A protein surface that mixes greasy side chains with charged ones poses a chemical problem: a binder must cover the nonpolar parts without stripping water from charges it cannot pair. Here that surface is a largely helical site on a DUF4160 domain-containing protein from Pseudomonadota, and the binder is a nanobody. Every structure and binding outcome below is computed, not measured.

Target: MLEPLEPKAGQPIPVGEDQSVDAAPFRVVMPTISMFYGIIVALMYEDNDRHHLPHFHVRYQDFKASIAIEDGRVLAGKFPPKQLKLVQAWVELHREDLFADWTLALNGEEPFRIAPLQ

Starting nanobody: QVQLVESGGGLVQPGRSLRLSCAASGYPVLYLLNAWYRQAPGKQRELVASINWRGSTDYADSVKGRFTISRDNGKNTVYLQMNSLKPEDTAVYYCNVVKNKYWGQGTQVTVSS

This is the structural model for those sequences.
Amino acid sequence: MLEPLEPKAGQPIPVGEDQSVDAAPFRVVMPTISMFYGIIVALMYEDNDRHHLPHFHVRYQDFKASIAIEDGRVLAGKFPPKQLKLVQAWVELHREDLFADWTLALNGEEPFRIAPLQ
Amino acid sequence: QVQLVESGGGLVQPGRSLRLSCAASGYPVLYLLNAWYRQAPGKQRELVASINWRGSTDYADSVKGRFTISRDNGKNTVYLQMNSLKPEDTAVYYCNVVKNKYWGQGTQVTVSS
């Protein structure tokens, strides 16, 4: 069974100012795509930051970072070294899925869940 | 919006060549696993060739040595060069990215005398 989705911590940004009355659910801005060893992995919809590098976001306790999909390096933020090594190992296993999810999220489409590091 | 448009199919005699193109928009082709699949009438769609973000390629045994997948990141296009075509290569050819999520409309390749 896929891991359950978890709400993004501290990211309550609603999807635009759409006033649709069709009761569409409030869209999560940073959907969780995996979780392992206390690390939450997420993507940001339509993330057109100045880097334009394929990346994802990780959170562990009060640490947050942006991670490059190509090589697992930290693009922004801070992350404890042990947890960073776990993220980097996970990237090696799922890089192609991460590129696919990044492409989905960049285009406003819901990314799929990726198997946790085991 | 992701779009994939295949072109280059046609009717050719055995032993001839065709080059298929898959023009992509809405994402850069560089980062994704880009693949060509084919489907003959009454058969399941099968993987023909793929190229990953590092440029590493993989081929079905039935096409090795005859088909070559490549890409041009500047044109955001993926190619399938098909040489020494055989009647068994007759199929609709599809390009694909994001696992089974994004497909082109397909281009017909018919190899017959």
């Amino acid at each position: 069974m896929l891991e359950p989705l978890e709400p993004k911590a501290g990211q309550p940004i609603p999807v635009g100012e759409d006033q649709s009355v069709d009761a569409a659910p409030f869209r999560v801005v940073m959907p969780t795509i995996s979780m392992f060893y206390g690390i939450i992995v997420a993507l940001m919809y339509e993330d057109n930051d100045r880097h334009h590098l394929p990346h994802f976001h990780v959170r562990y306790q009060d640490f947050k970072a942006s991670i490059a999909i190509e090589d697992g390096r930290v693009l922004a933020g801070k992350f404890p070294p042990k947890q960073l090594k776990l993220v980097q190992a996970w990237v090696e296993l799922h890089r192609e899925d991460l590129f696919a999810d990044w492409t989905l999220a960049l285009n406003g489409e819901e990314p799929f869940r990726i198997a946790p590091l085991q | 919006q992701v779009q994939l448009v295949e072109s280059g199919g046609g009717l050719v005699q055995p032993g001839r060549s065709l080059r298929l193109s898959c023009a992509a928009s809405g994402y850069p082709v560089l980062y994704l696993l880009n693949a060509w699949y084919r489907q003959a009438p009454g058969k399941q769609r099968e993987l023909v060739a793929s190229i990953n973000w590092r440029g590493s390629t993989d081929y079905a045994d039935s096409v090795k040595g005859r088909f070559t997948i490549s890409r041009d990141n500047g044109k955001n296009t993926v190619y399938l060069q098909m040489n020494s075509l055989k009647p068994e290569d007759t199929a609709v050819y599809y390009c694909n990215v994001v696992k089974n999520k994004y497909w082109g409309q397909g281009t017909q390749v018919t190899v017959s005398s």

Numbering is sequential along each chain, not by an antibody scheme. All changes are in the binder, whose binding loops are CDR1 to CDR3. Each mutant is made from and compared with the baseline, the best design so far.

What does L32P/G55S/V98I, one change in each loop, do to the starting design?

Result: Predicted affinity is far higher, and this mutant becomes the baseline. Binder Ile98 keeps valine's contacts with target Ala100 and Leu104 and also reaches Thr103. Pro32 only grazes target Phe99 and Thr103, where leucine packed, and binder position 55 makes no lasting contact either way. Fuller nonpolar packing may help, but the pose shifts and no change can be credited alone.

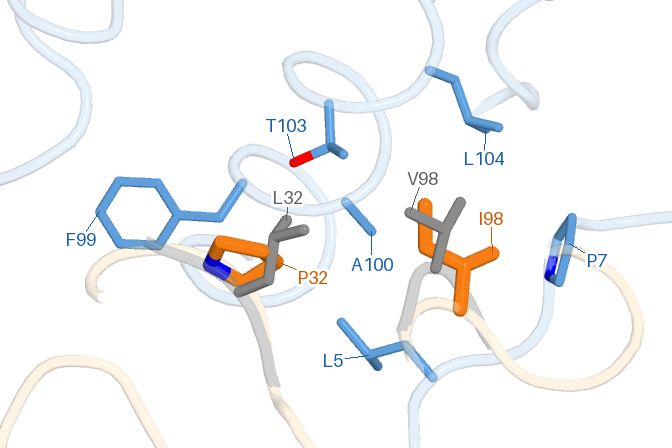
V98I and L32P near target Phe99, Ala100, Thr103 and Leu104, with the old binder overlaid on the new pose, old side chains gray, new ones orange and target residues blue. The close-ups each come from a single predicted structure, whose polar contacts are dashed; a bond that most other predictions lack is treated as absent in the text.

How does P32V/W53Y/K99R fare?

Result: A large predicted loss. Binder Tyr53 keeps target Arg95 and Phe99 but loses tryptophan's contact with Glu70. Val32 rests on target Phe99, and Arg99 trades target Glu3 for Phe112 and a salt bridge to Asp97. The smaller ring may be costly, though the contacts do not settle it.

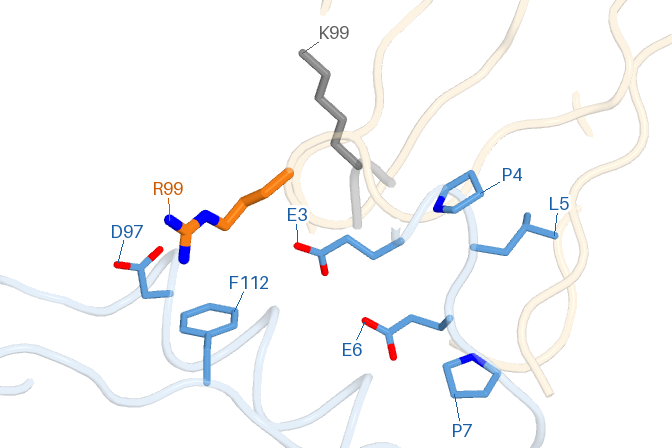
K99R near target Glu3, Asp97 and Phe112.

What if CDR1 takes a larger ring, with Y31W?

Result: The mutant is far less likely to bind, by the model. Binder Tyr31 lies against target Pro54 and Phe99, whereas tryptophan yields no reliable pose, suggesting that not just any aromatic ring fits.

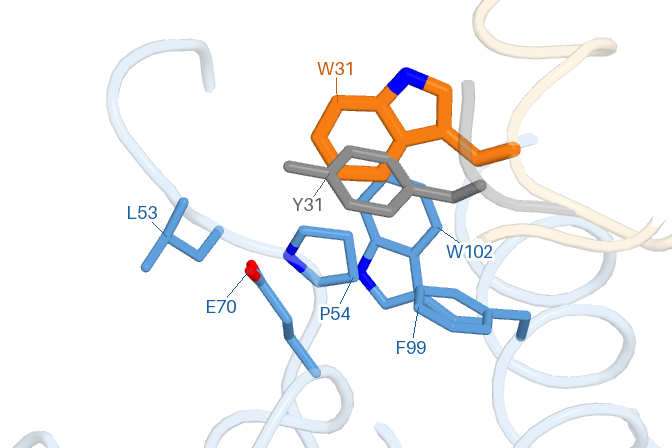
Y31W near target Pro54, Phe99 and Trp102.

What follows from G26Q/Y27V/I98M?

Result: It underperforms badly in silico, and its placement is uncertain. In the baseline, the binder's Gly26 backbone hydrogen-bonds to target Asn107, while binder Tyr27 and Ile98 both meet target Thr103. Disturbing any of these could be responsible.

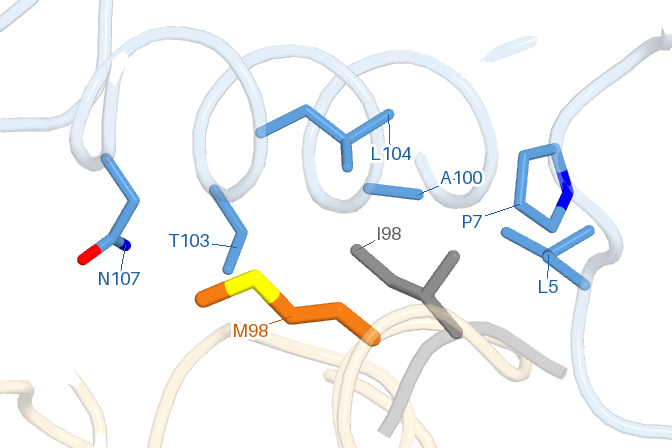
I98M overlaid on the baseline pose, near target Ala100, Thr103 and Leu104.

How does Y27D/R54Q/Y102F compare?

Result: Predicted affinity is far lower, with no dependable pose. Binder Arg54 has no steady partner to lose, so suspicion falls more on the tyrosines: Tyr27 covers target Thr103, and Tyr102 covers target Leu104.

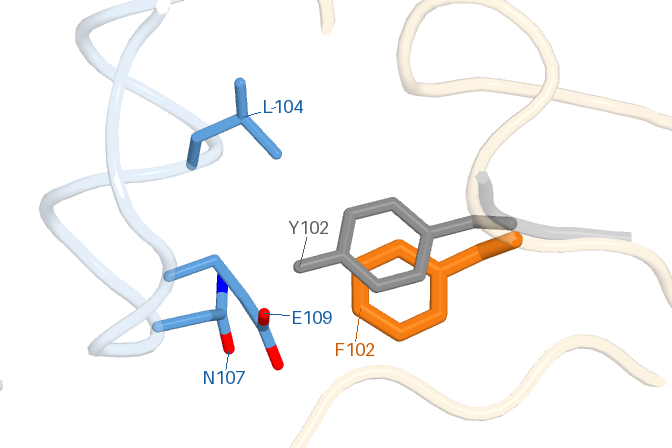
Y102F overlaid on the baseline pose, near target Leu104, Asn107 and Glu109.

Does P32L/D58N/K101N help or hurt?

Result: It is expected to reduce affinity sharply. Binder Lys101 lies along target Leu104 and forms a salt bridge with Glu109; the shorter, neutral asparagine merely brushes Leu104. In the shifted pose, Leu32 regains its packing and binder Tyr102 hydrogen-bonds to target Glu109, while binder position 58 has no steady partner. The lost charge pair is a plausible cause.

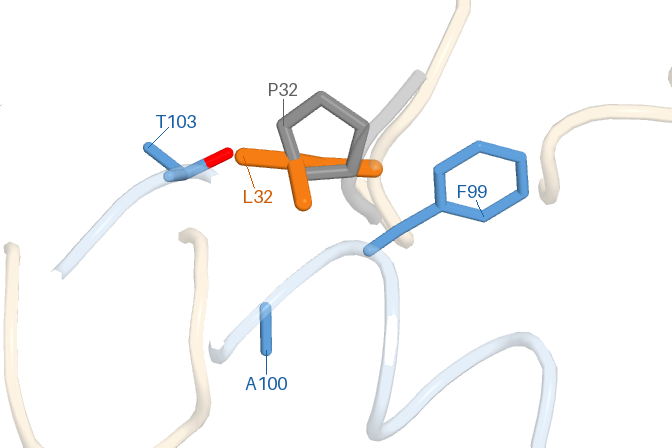
P32L near target Phe99, Ala100 and Thr103.

What about Y31D/L33S/Y102V?

Result: The predicted loss is large, and no trustworthy complex emerges. The binder gives up rings that cover target Pro54, Phe99 and Leu104, plus a faint contact with Glu96. Lost nonpolar coverage probably matters.

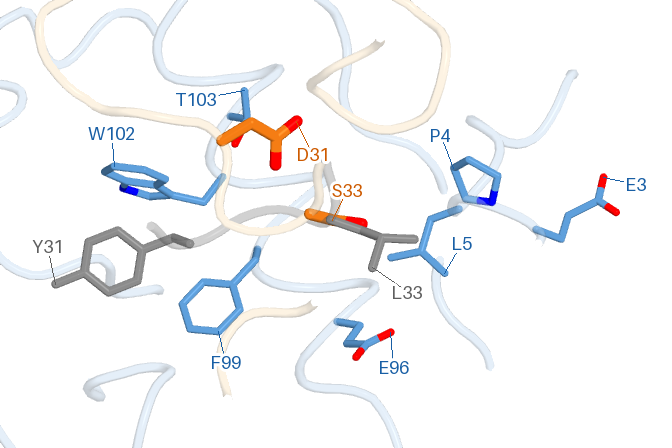
Y31D and L33S overlaid on the baseline pose, near target Glu96, Phe99 and Trp102.

What does Y102V do alone?

Result: By the model, binding is much less likely. Valine loses the tyrosine's hold on target Leu104, the pose moves, and binder Lys101 parts from target Leu104 and Glu109. The ring appears both to pack and to keep its neighbor in place.

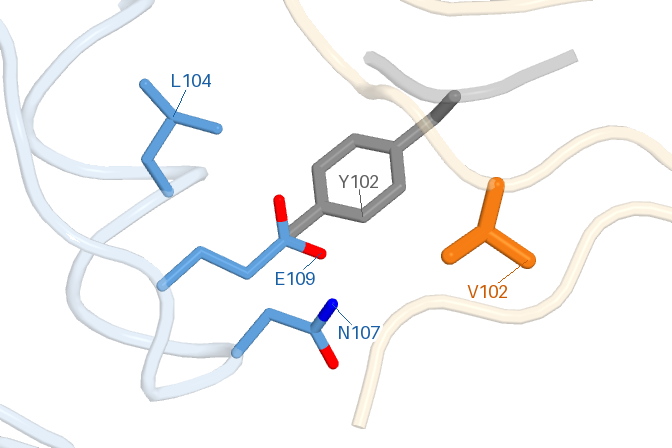
Y102V near target Leu104, Asn107 and Glu109.

How does the site receive the aromatic changes P32F/L33Y/N100Y?

Result: Predicted affinity drops steeply, and the model cannot place the binder reliably. Binder Pro32 and Leu33 touch the target only lightly, and Asn100 not steadily, but sparse contact need not mean room for rings.

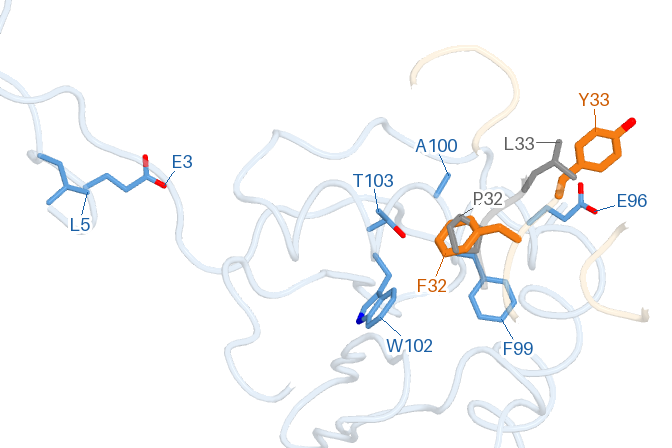
P32F and L33Y near target Glu96, Phe99 and Thr103.

What happens with P32D?

Result: This mutant greatly underperforms in silico, without a settled pose. Proline sits at the edge of target Phe99 and Thr103. Aspartate may be costly to dehydrate there, and it also removes proline's restraint on the loop.

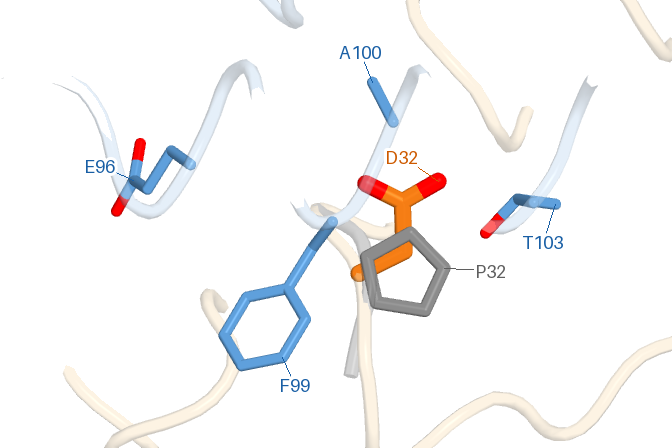
P32D overlaid on the baseline pose, near target Glu96, Phe99 and Thr103.

Where does G26A/Y31F/L33D stand?

Result: It is far less likely to bind, by the model, which finds no convincing pose. The changes affect contacts with target Asn107, Pro54 and Phe99, and put an acid near target Glu96. Charge repulsion is one possible cause among several.

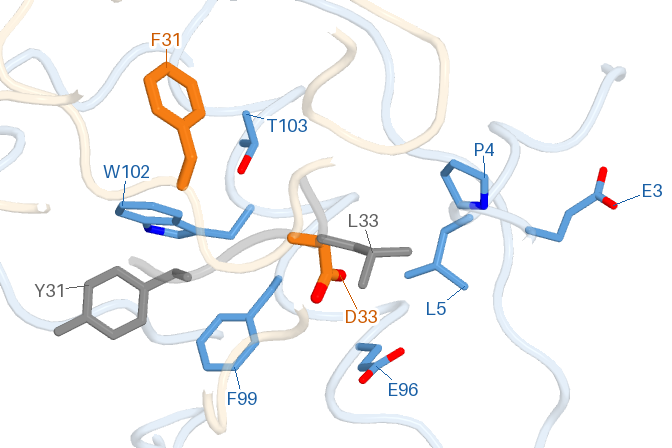
Y31F and L33D overlaid on the baseline pose, near target Glu96, Phe99 and Trp102.

What does D58N do by itself?

Result: Predicted affinity is essentially unchanged, and the change is not kept. Neither side chain steadily engages the target, though the pose shifts and binder Gln1 gains a backbone hydrogen bond to target Asn107. The loss with P32L/D58N/K101N therefore probably comes from its other changes.

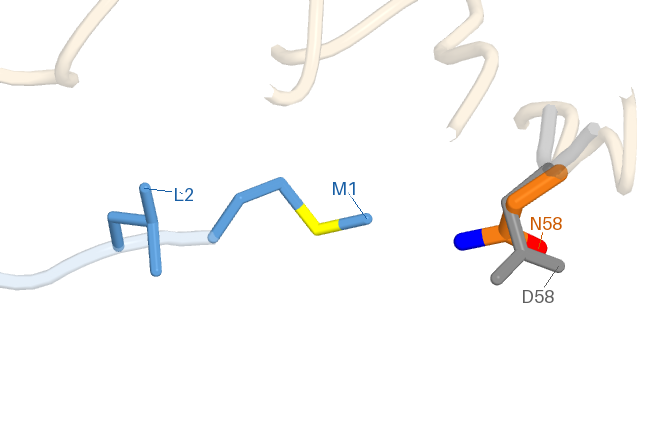
D58N near target Met1 and Leu2.

What is the effect of removing a hydroxyl, with Y31F?

Result: A large loss is predicted. The pose shifts, and phenylalanine does not keep tyrosine's contacts with target Pro54 and Phe99. Taken with Y31W, this suggests that both tyrosine's shape and its hydroxyl matter, although the contacts reveal no partner for the hydroxyl.

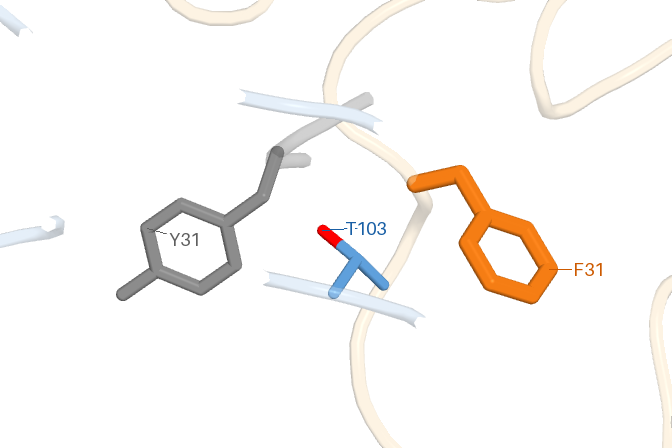
Y31F near target Thr103, with the old binder overlaid on the new pose.

How does N96Y, in CDR3, perform?

Result: It underperforms severely in silico. Neither residue has a steady target contact, yet the pose moves: binder Asn52 loses its hydrogen bond to target Glu96, and binder Ile98 leaves target Ala100 and Leu104. The added bulk may act indirectly by reshaping the loop.

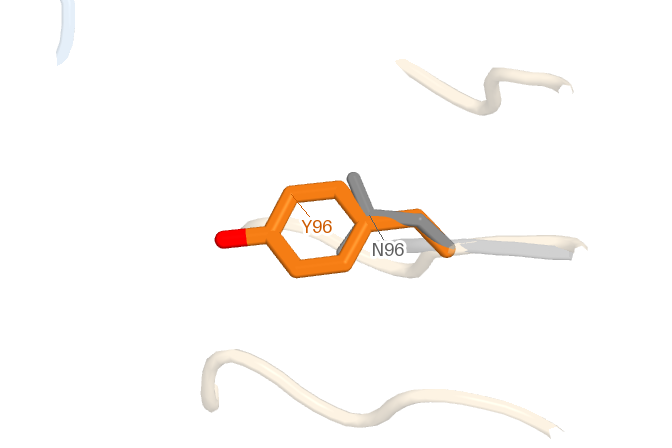
N96Y, with the old binder overlaid on the new pose and no target residue close enough to draw.

What comes of I98Y?

Result: Predicted affinity is much lower. Isoleucine nestles against target Ala100, Thr103 and Leu104, whereas tyrosine only skims Glu96, Asp97 and Ala100 in a shifted pose. Binder Tyr102 also leaves target Leu104. New polar links to target Asp97 and Glu109 do not compensate, suggesting that this patch prefers a compact aliphatic group.

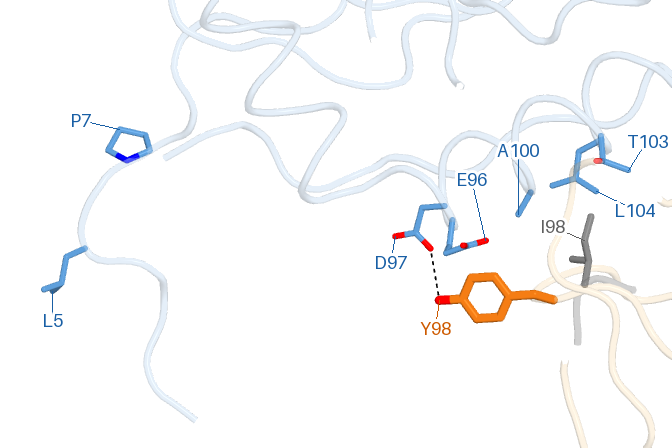
I98Y near target Ala100, Thr103 and Leu104.

How does Y31D/P32Y/R54V turn out?

Result: It is expected to reduce affinity greatly, and no clear pose forms. Removing binder Tyr31 from target Pro54 and Phe99 may be enough, given the single changes there, but the other two could contribute.

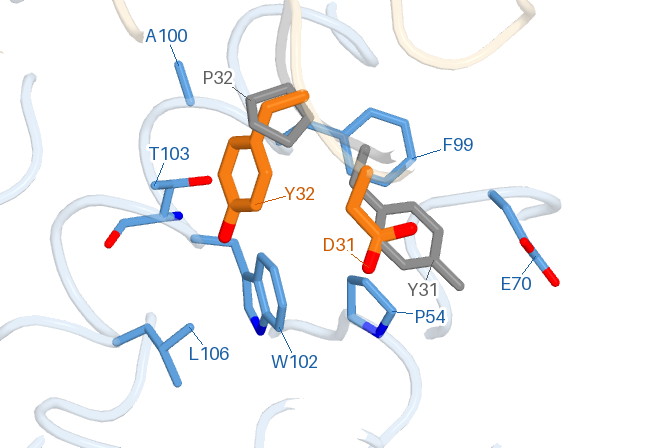
Y31D and P32Y overlaid on the baseline pose, near target Pro54, Phe99 and Thr103.

What does L33R, in CDR1, do?

Result: It is expected to enhance affinity, and the change is kept. Leucine scarcely meets target Glu96, while arginine forms a salt bridge with it. A long, positive side chain likely suits this carboxylate better than a hydrocarbon does.

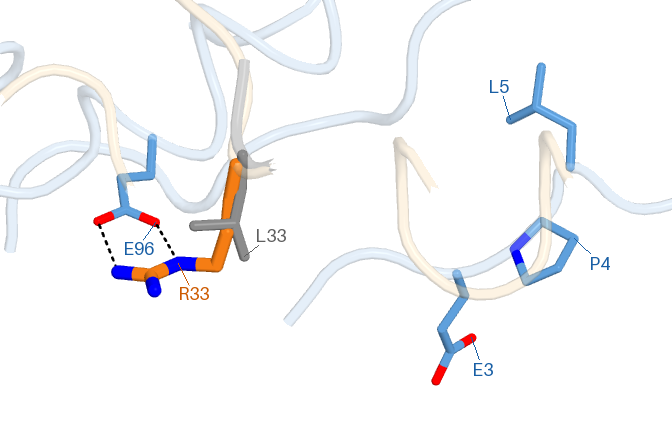
L33R near target Glu3, Leu5 and Glu96.

The best design overall is L32P/L33R/G55S/V98I, with a confidently modelled interface and far higher predicted affinity than the start.

Final nanobody: QVQLVESGGGLVQPGRSLRLSCAASGYPVLYPRNAWYRQAPGKQRELVASINWRSSTDYADSVKGRFTISRDNGKNTVYLQMNSLKPEDTAVYYCNVIKNKYWGQGTQVTVSS

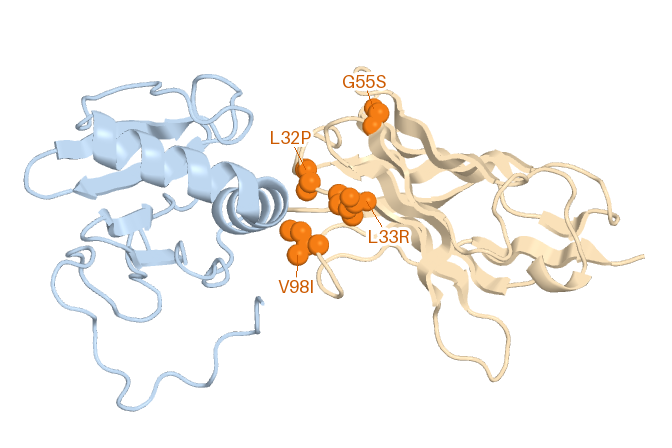
The whole final complex, with the target pale blue, the binder pale orange and side chains that differ from the start as orange spheres.

The predictions favor a binder that covers two nonpolar patches and pairs the acids beside them. At target Phe99, they favor tyrosine at binder position 31, with Trp53 alongside and Pro32 at the edge, although the benefit of those two is less certain. At target Leu104, they favor a branched aliphatic residue at binder position 98 and tyrosine at 102. Long, positive side chains at binder positions 33 and 101 meet target Glu96 and Glu109, while binder Asn52 hydrogen-bonds to Glu96 and the binder's backbone to target Asn107. They disfavor replacing binder Tyr31 even conservatively, shrinking Tyr102, putting an acid at position 32, or adding a bulky ring at 96 or 98.